Substitutions in an antibody Fv designed against ribosomal protein uL29

The target is large ribosomal subunit protein uL29 from a Gammaproteobacteria bacterium: MSRKNVKERARSLQALRGKTRSELRDELAELRKEQFKLRMASASGQPARPDQHAKAAGKVARVKTVLNEMDRAQAAAGSK

The starting binder, with heavy and light chains each numbered sequentially: VH: DVQLQESGPSLVKPSQTLSLTCSVTGDSISKGPWSWIRKFPGNRLEYMGYVNSSGYTNYNPSLKSRISITRDTSKNQYYLDLNSVTTEDTATYYCANLQNFYWGQGTLVTVSA VL: DIVLTQSPATLSVTPGNSVSLSCRASQSIDLALHWYQQKSHESPRLLIKYDDDLASGIPSRFRGRGRGTRFRLSINSVETEDFGMYFCQQSILMPFTFGGGTKLEIK

Folding the sequences together gives this model.
Amino acid sequence: MSRKNVKERARSLQALRGKTRSELRDELAELRKEQFKLRMASASGQPARPDQHAKAAGKVARVKTVLNEMDRAQAAAGSK
Amino acid sequence: DVQLQESGPSLVKPSQTLSLTCSVTGDSISKGPWSWIRKFPGNRLEYMGYVNSSGYTNYNPSLKSRISITRDTSKNQYYLDLNSVTTEDTATYYCANLQNFYWGQGTLVTVSA
Amino acid sequence: DIVLTQSPATLSVTPGNSVSLSCRASQSIDLALHWYQQKSHESPRLLIKYDDDLASGIPSRFRGRGRGTRFRLSINSVETEDFGMYFCQQSILMPFTFGGGTKLEIK
């Protein structure tokens, strides 16, 4: 992965931390729809480029990372 | 231009709650994450946590639920409450936006009997 | 938590000479490593964000380079205003963490 792409990943992660849980869930749902469309295109003989699959999967992973951070933070706030 | 300014008492007694205000001008706190960081004597920096655009918070587990970060978007301010302080909480407290790297000037809070 | 270890703790330099400061992470932080300068009684001043992106208004004698766990801040031809504390900070995982600092002082 290029240095530019690694930086973009890091910036994207920080930007996602500025979003609400609801916005992150909506974005995750949209990304899952995009992944489905990419898979359907491949199955019908019109495959997307490999980097499109990787970009979508990477964004899903980052959204899940932030959602997991929020869940861990809520669990920690609830315990002494 | 965006400016962040901390305000609050400079002296707090042990077992009390340390309460600080961050006043933000030039940007709306309804967007992005807004953080508190503190610097202990001896130059150790500790990230304390943030509040985001909807009021959700993420706190450093080291603070063990003593911390509360809240906001008032109508005043464009966000707040730090740190409960049950000890002398080990003596530090310079900074408000910051670490998405855009804005920092307040810092305010020294001394915890002393 | 991700531990950032800065070395050396103190670095003495004659103005005009070049120096390099080290920051080592306990695990990979990709390029989510930022460098700050802090002078006495001031807030941290961002020098470099995301490993090698020079912050606005920072002179080009400051340069960052690293990847994964090993990062360096270089100052080419140190000037008298450069003396002070330098901190690295990671933003890959919560909680964010800072290095212990390197003091840059006049030799």

Every structure and binding effect here is a computer prediction rather than a measurement.

1. Do light L31I and F96Y damage the interface? Yes, predicted binding suffers greatly, and the starting design remains the template. Light L31 rests against target R3, V6 and K7, and light F96 against target Q14 and R17. The changed binder cannot be placed reliably, so neither substitution can be singled out.

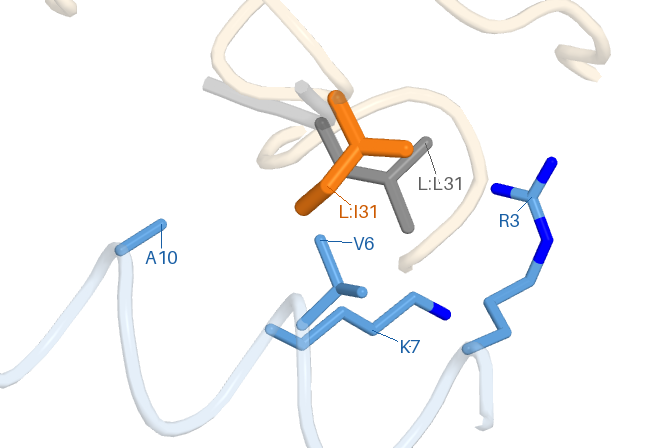
Light L31I beside target R3, V6, K7 and A10, with the old side chain gray, the new one orange and target residues blue. Each close-up shows one of several predicted models, with close polar atoms joined by dashes; only those that persist from model to model count as bonds in the text.

2. Is heavy Y56F with light L93A affinity-enhancing, affinity-reducing or neutral? Strongly enhancing, by prediction, and this candidate becomes the template. Heavy Y56 has no stable contact, whereas phenylalanine settles onto target M70 and A73, a nonpolar patch that plausibly suits a ring without a hydroxyl. Light 93 only grazes target R17 and E69 either way, though its contribution cannot be separated.

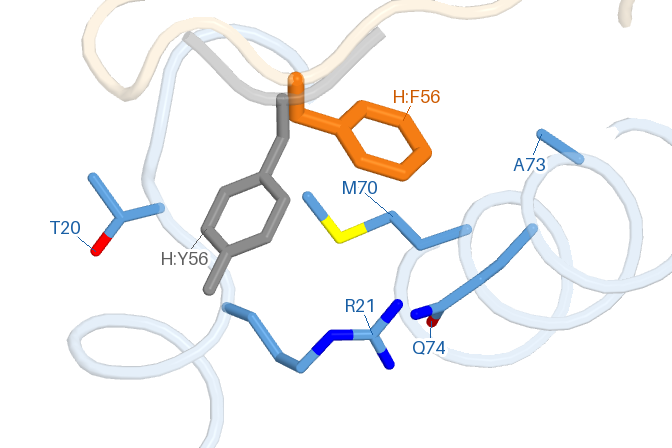
Heavy Y56F near target M70, A73 and Q74.

3. Are heavy Y50Q and light D51F bad news for binding? Yes, the prediction is very bad news. Heavy Y50 only brushes target R17, while light D51 forms a salt bridge with target R3 that phenylalanine cannot make. No dependable complex emerges to show which change matters.

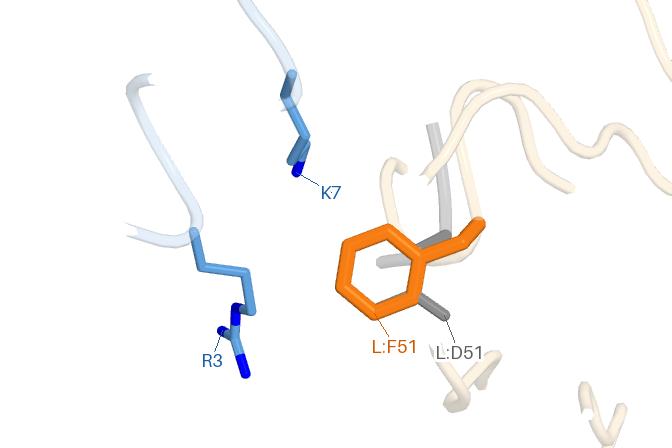
Light D51F near target R3 and K7.

4. Would heavy T57D and light Y50A compromise the hold on the target? Likely, and severely. Heavy T57 hardly reaches target A73, but light Y50 lies across target K7, A10 and R11. Alanine probably cannot cover that helical surface, though the candidate's position is too uncertain to confirm this.

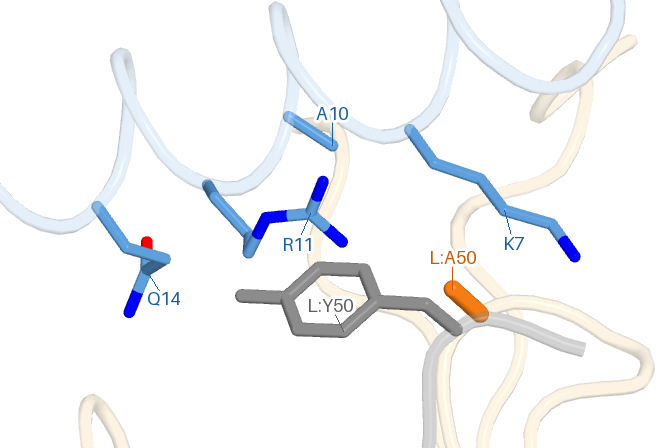
Light Y50A beside target K7, A10, R11 and Q14.

5. Would light Y50Q and M94R be worth keeping? No, predicted binding declines steeply. Glutamine removes the ring lying over target K7, A10 and R11, and arginine replaces a methionine touching target E69. Opposite charges might seem promising there, but the model finds no convincing fit.

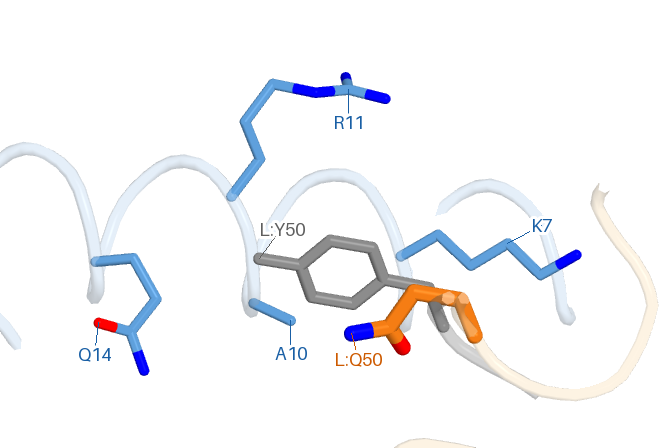
Light Y50Q beside target K7, A10, R11 and Q14.

6. Where does heavy N58D with light L31F stand relative to the template? Far behind in predicted binding. Heavy N58 touches target A73, which offers a negative charge no partner, and phenylalanine may be too bulky for light L31's place against target R3, V6 and K7. Without a trustworthy structure, both explanations remain guesses.

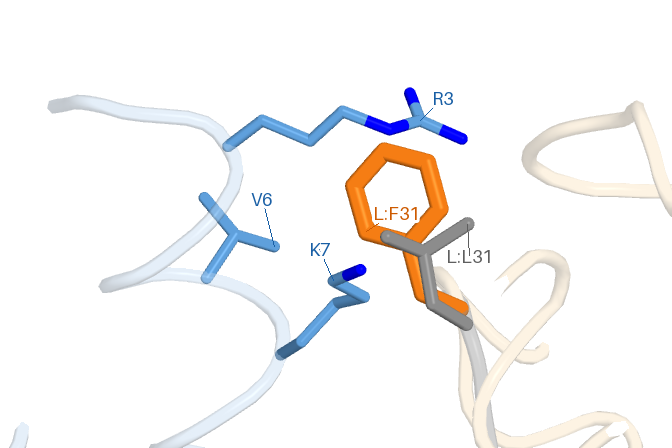
Light L31F beside target R3, V6 and K7.

7. Do heavy Y50W and F56R damage the interface? Yes, binding likely suffers badly, with no reliable docking. Tryptophan enlarges a residue that only skims target R17, and arginine puts a charge where phenylalanine covers target M70 and A73. Either could be responsible.

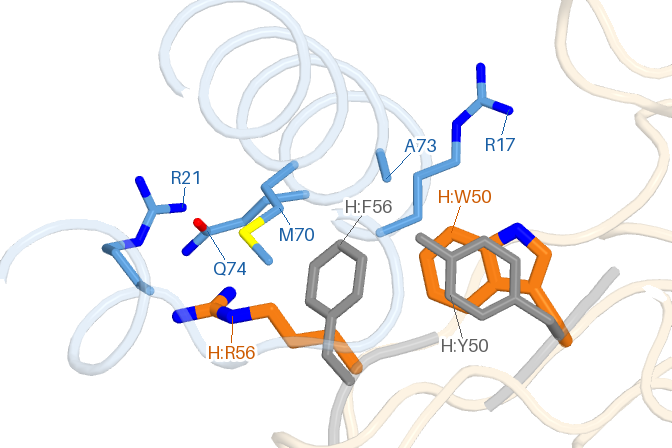
Heavy F56R and Y50W near target R17, R21, M70 and A73.

8. How should light D51Q with M94D be categorised? As strongly affinity-reducing in the prediction. Glutamine gives up the charge that pairs with target R3, while aspartate may repel target E69, which light M94 touches. The arrangement is too uncertain to apportion the loss.

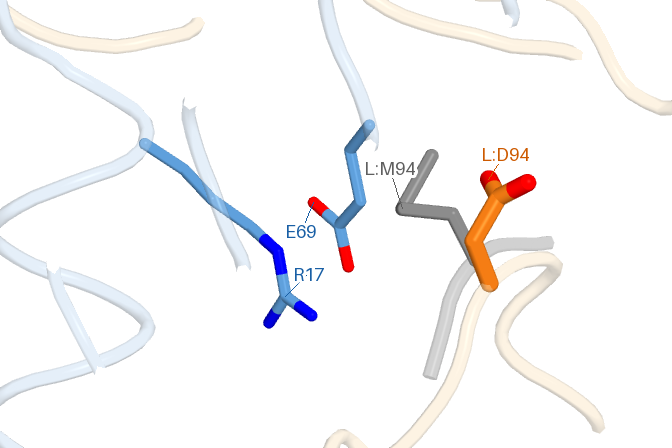
Light M94D beside target R17 and E69.

9. Is light F96Y alone bad news for binding? No, it is predicted to be good news, and it joins the template. The ring stays against target R17, and the new hydroxyl plausibly accounts for a hydrogen bond gained with target Q14. Heavy N52 and S53 lose their bonds to the backbone of target K19 and G18, respectively. The result casts suspicion on light L31I in candidate 1, although the template differed then.

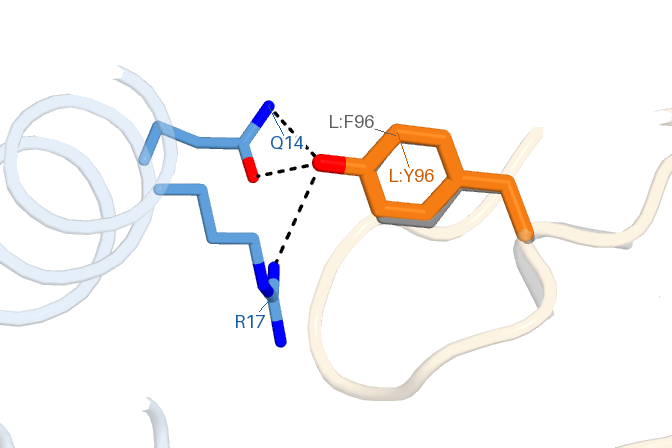
Light F96Y beside target Q14 and R17.

10. Would heavy S53R compromise the hold? Unlikely; it probably stays about the same, so serine remains. Serine scarcely meets target T20, whereas arginine leans on it, hydrogen-bonds to the backbone of target G18 and forms a salt bridge with target E23. The contacts do not explain the lack of gain.

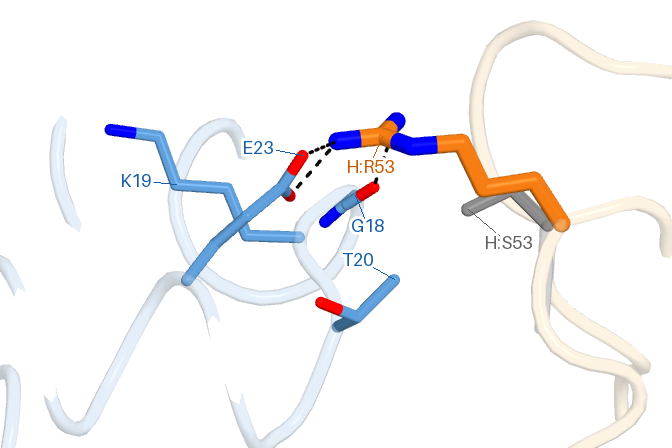
Heavy S53R among target G18, K19, T20 and E23.

11. Would heavy F56Y be worth keeping? No, predicted binding declines. Tyrosine keeps the contact with target M70 but loses target A73, while heavy N52 regains its bond to the backbone of target K19. This isolated reversal suggests that the hydroxyl suits the patch poorly and that phenylalanine contributes to candidate 2's gain.

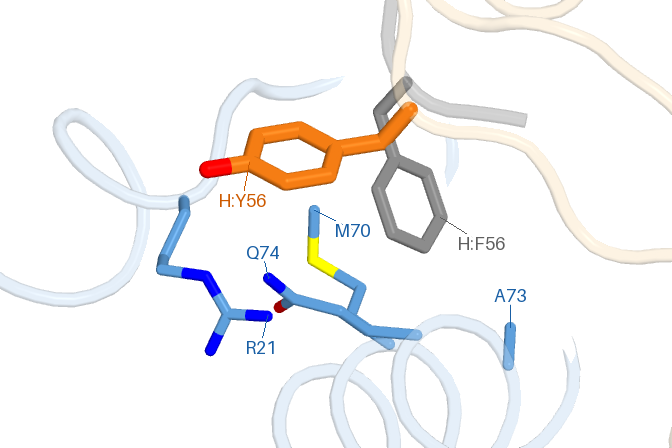
Heavy F56Y near target M70, A73 and Q74.

12. Where does heavy P33A with heavy N52L stand? Ahead in predicted binding, making it the new template. Alanine largely withdraws from proline's contact with target G18, and leucine moves onto that glycine, replacing an asparagine that only grazes target K19, T20 and M70. Light Y50 also reaches target Q14. The smaller residue may make room for leucine to cover the loop, but neither substitution is tried alone.

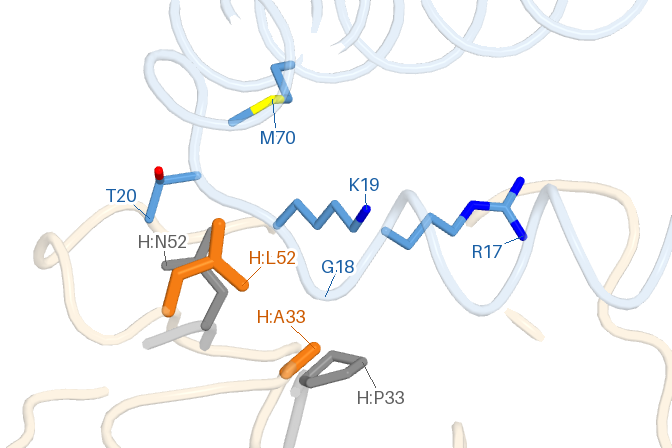
Heavy N52L and P33A around target R17, G18, K19 and T20.

13. Do heavy L98M and light D51S damage the interface? No, binding likely holds, and the template stays. Heavy 98 still hydrogen-bonds to target Q14 through its backbone, which may explain the tolerance. Serine gives up light D51's salt bridge with target R3, and light Y50 slips off target Q14, at little apparent cost.

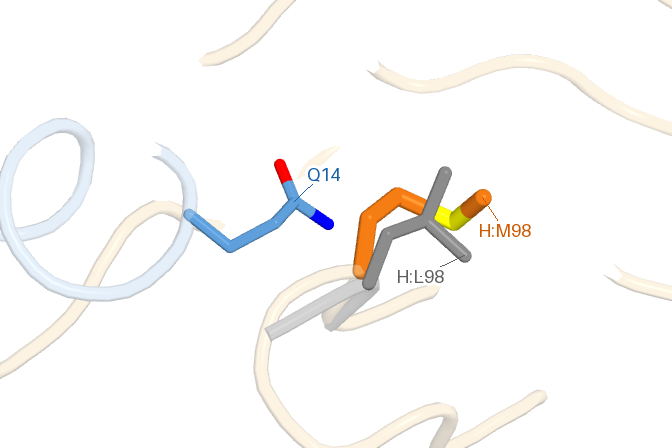
Heavy L98M beside target Q14.

14. What category fits heavy L98Y with light D53P? Strongly affinity-reducing, as modelled. The binder sits differently: heavy 98 trades its backbone bond with target Q14 for contact with target S44, and proline loses light D53's salt bridges to target K7 and R11. Lost charge, a constrained loop or tyrosine's bulk could each contribute.

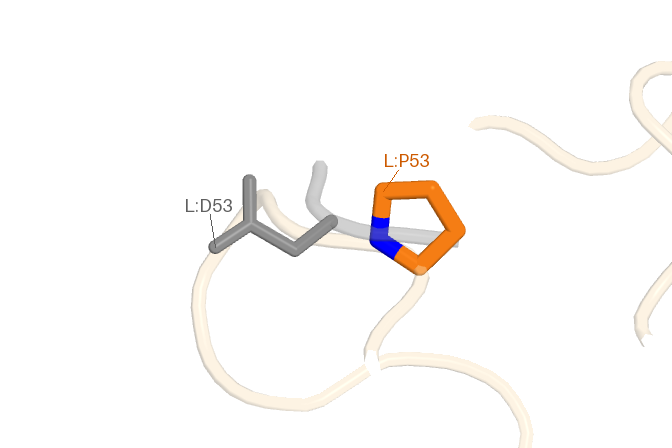
Light D53P, with the old binder laid onto the new pose and no target residue near enough to draw.

15. Is heavy S54D bad news for binding? It is predicted to be neither good nor bad, and is not adopted. Aspartate rests on target T20 as serine does, without finding a charged partner. Light Y96 gains packing against target Q14, while heavy L98 loses its bond to that residue and heavy F56 leaves target A73.

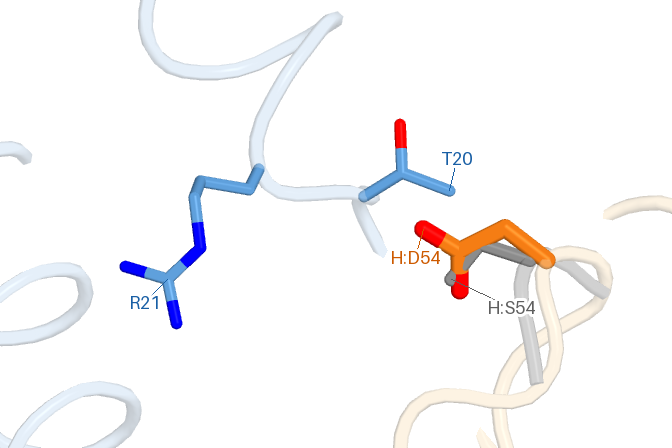
Heavy S54D near target T20 and R21.

16. Would light D51S alone compromise the hold? Unlikely; it probably stays level, and the template is unchanged. A hydrogen bond replaces the salt bridge to target R3, and packing against target Q14, E69 and A73 thins elsewhere. The charge seems dispensable, perhaps because light D52 also pairs with target R3, so its loss alone is unlikely to explain candidates 3 and 8.

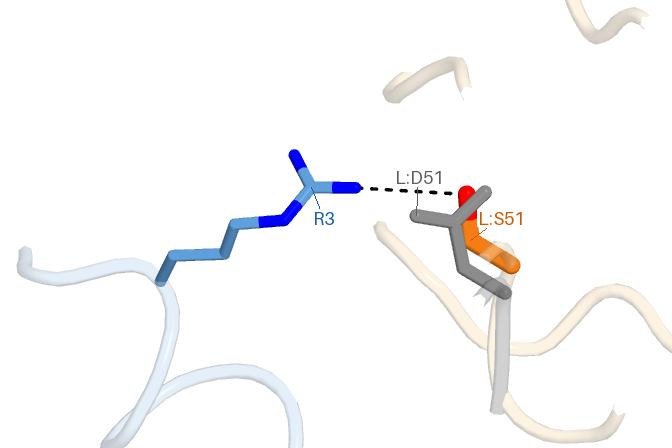
Light D51S beside target R3.

17. Would light M94L be worth keeping? Not especially; predicted binding barely changes. Leucine retains methionine's contact with target R17 but not target E69, and light Y50 loses touch with target Q14. A similar nonpolar side chain appears sufficient here.

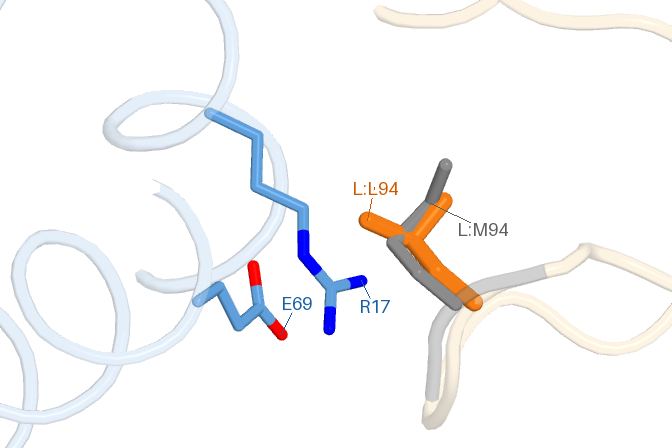
Light M94L near target R17 and E69.

18. Where does heavy L52V with light S91V stand? Level with the template in predicted binding, so it is not carried forward. Heavy 52 shifts from target G18 to T20. Light 91 still touches target Q14 and bonds to target R17 through its backbone, which valine can do as well as serine. Light D52 gains packing on target K7, while heavy L98, light D30 and light R67 lose contacts with target Q14, V6 and M1, respectively.

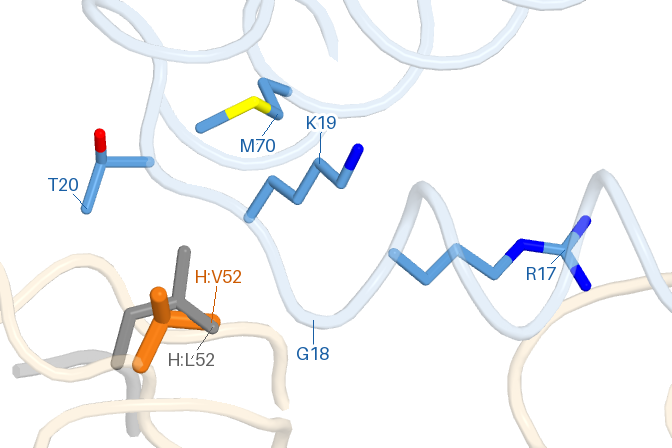
Heavy L52V near target G18, K19, T20 and M70.

The best design is candidate 12, predicted to bind far better than the start. It carries heavy P33A, N52L and Y56F with light L93A and F96Y: VH: DVQLQESGPSLVKPSQTLSLTCSVTGDSISKGAWSWIRKFPGNRLEYMGYVLSSGFTNYNPSLKSRISITRDTSKNQYYLDLNSVTTEDTATYYCANLQNFYWGQGTLVTVSA VL: DIVLTQSPATLSVTPGNSVSLSCRASQSIDLALHWYQQKSHESPRLLIKYDDDLASGIPSRFRGRGRGTRFRLSINSVETEDFGMYFCQQSIAMPYTFGGGTKLEIK

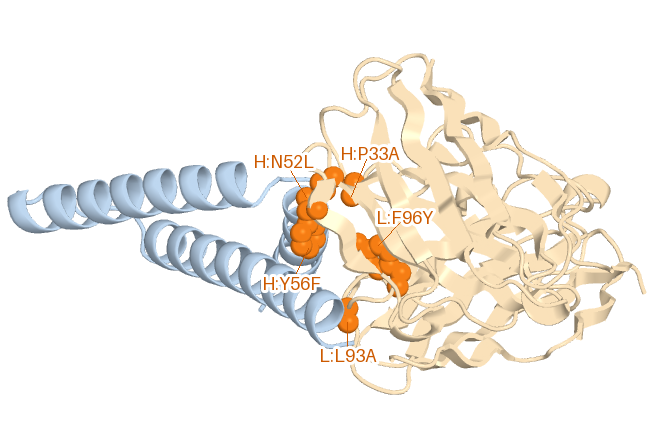
The final complex, with the target pale blue, the binder pale orange and the side chains that differ from the start as orange spheres.

What does this target want from a binder? Along its basic N-terminal helix, the predictions favor acidic light D52 and D53 facing target R3, K7 and R11, with light L31 and Y50 lying against the helix. Light 51 accepts serine as well as aspartate. Around target Q14 and R17, they favor tyrosine at light 96 and methionine or leucine at light 94, alongside backbone hydrogen bonds from light 91 and 92. Phenylalanine is preferred at heavy 56, over target M70 and A73, and leucine or valine at heavy 52, paired with alanine at heavy 33, by the target's G18–T20 loop.

The predictions disfavor tyrosine at heavy 56, and added charge at heavy 53 or 54 earns nothing. Replacing light L31, light Y50 or heavy Y50, putting a charge at light 94 or heavy 56, and placing proline at light 53 all look risky, though these warnings come only from paired substitutions.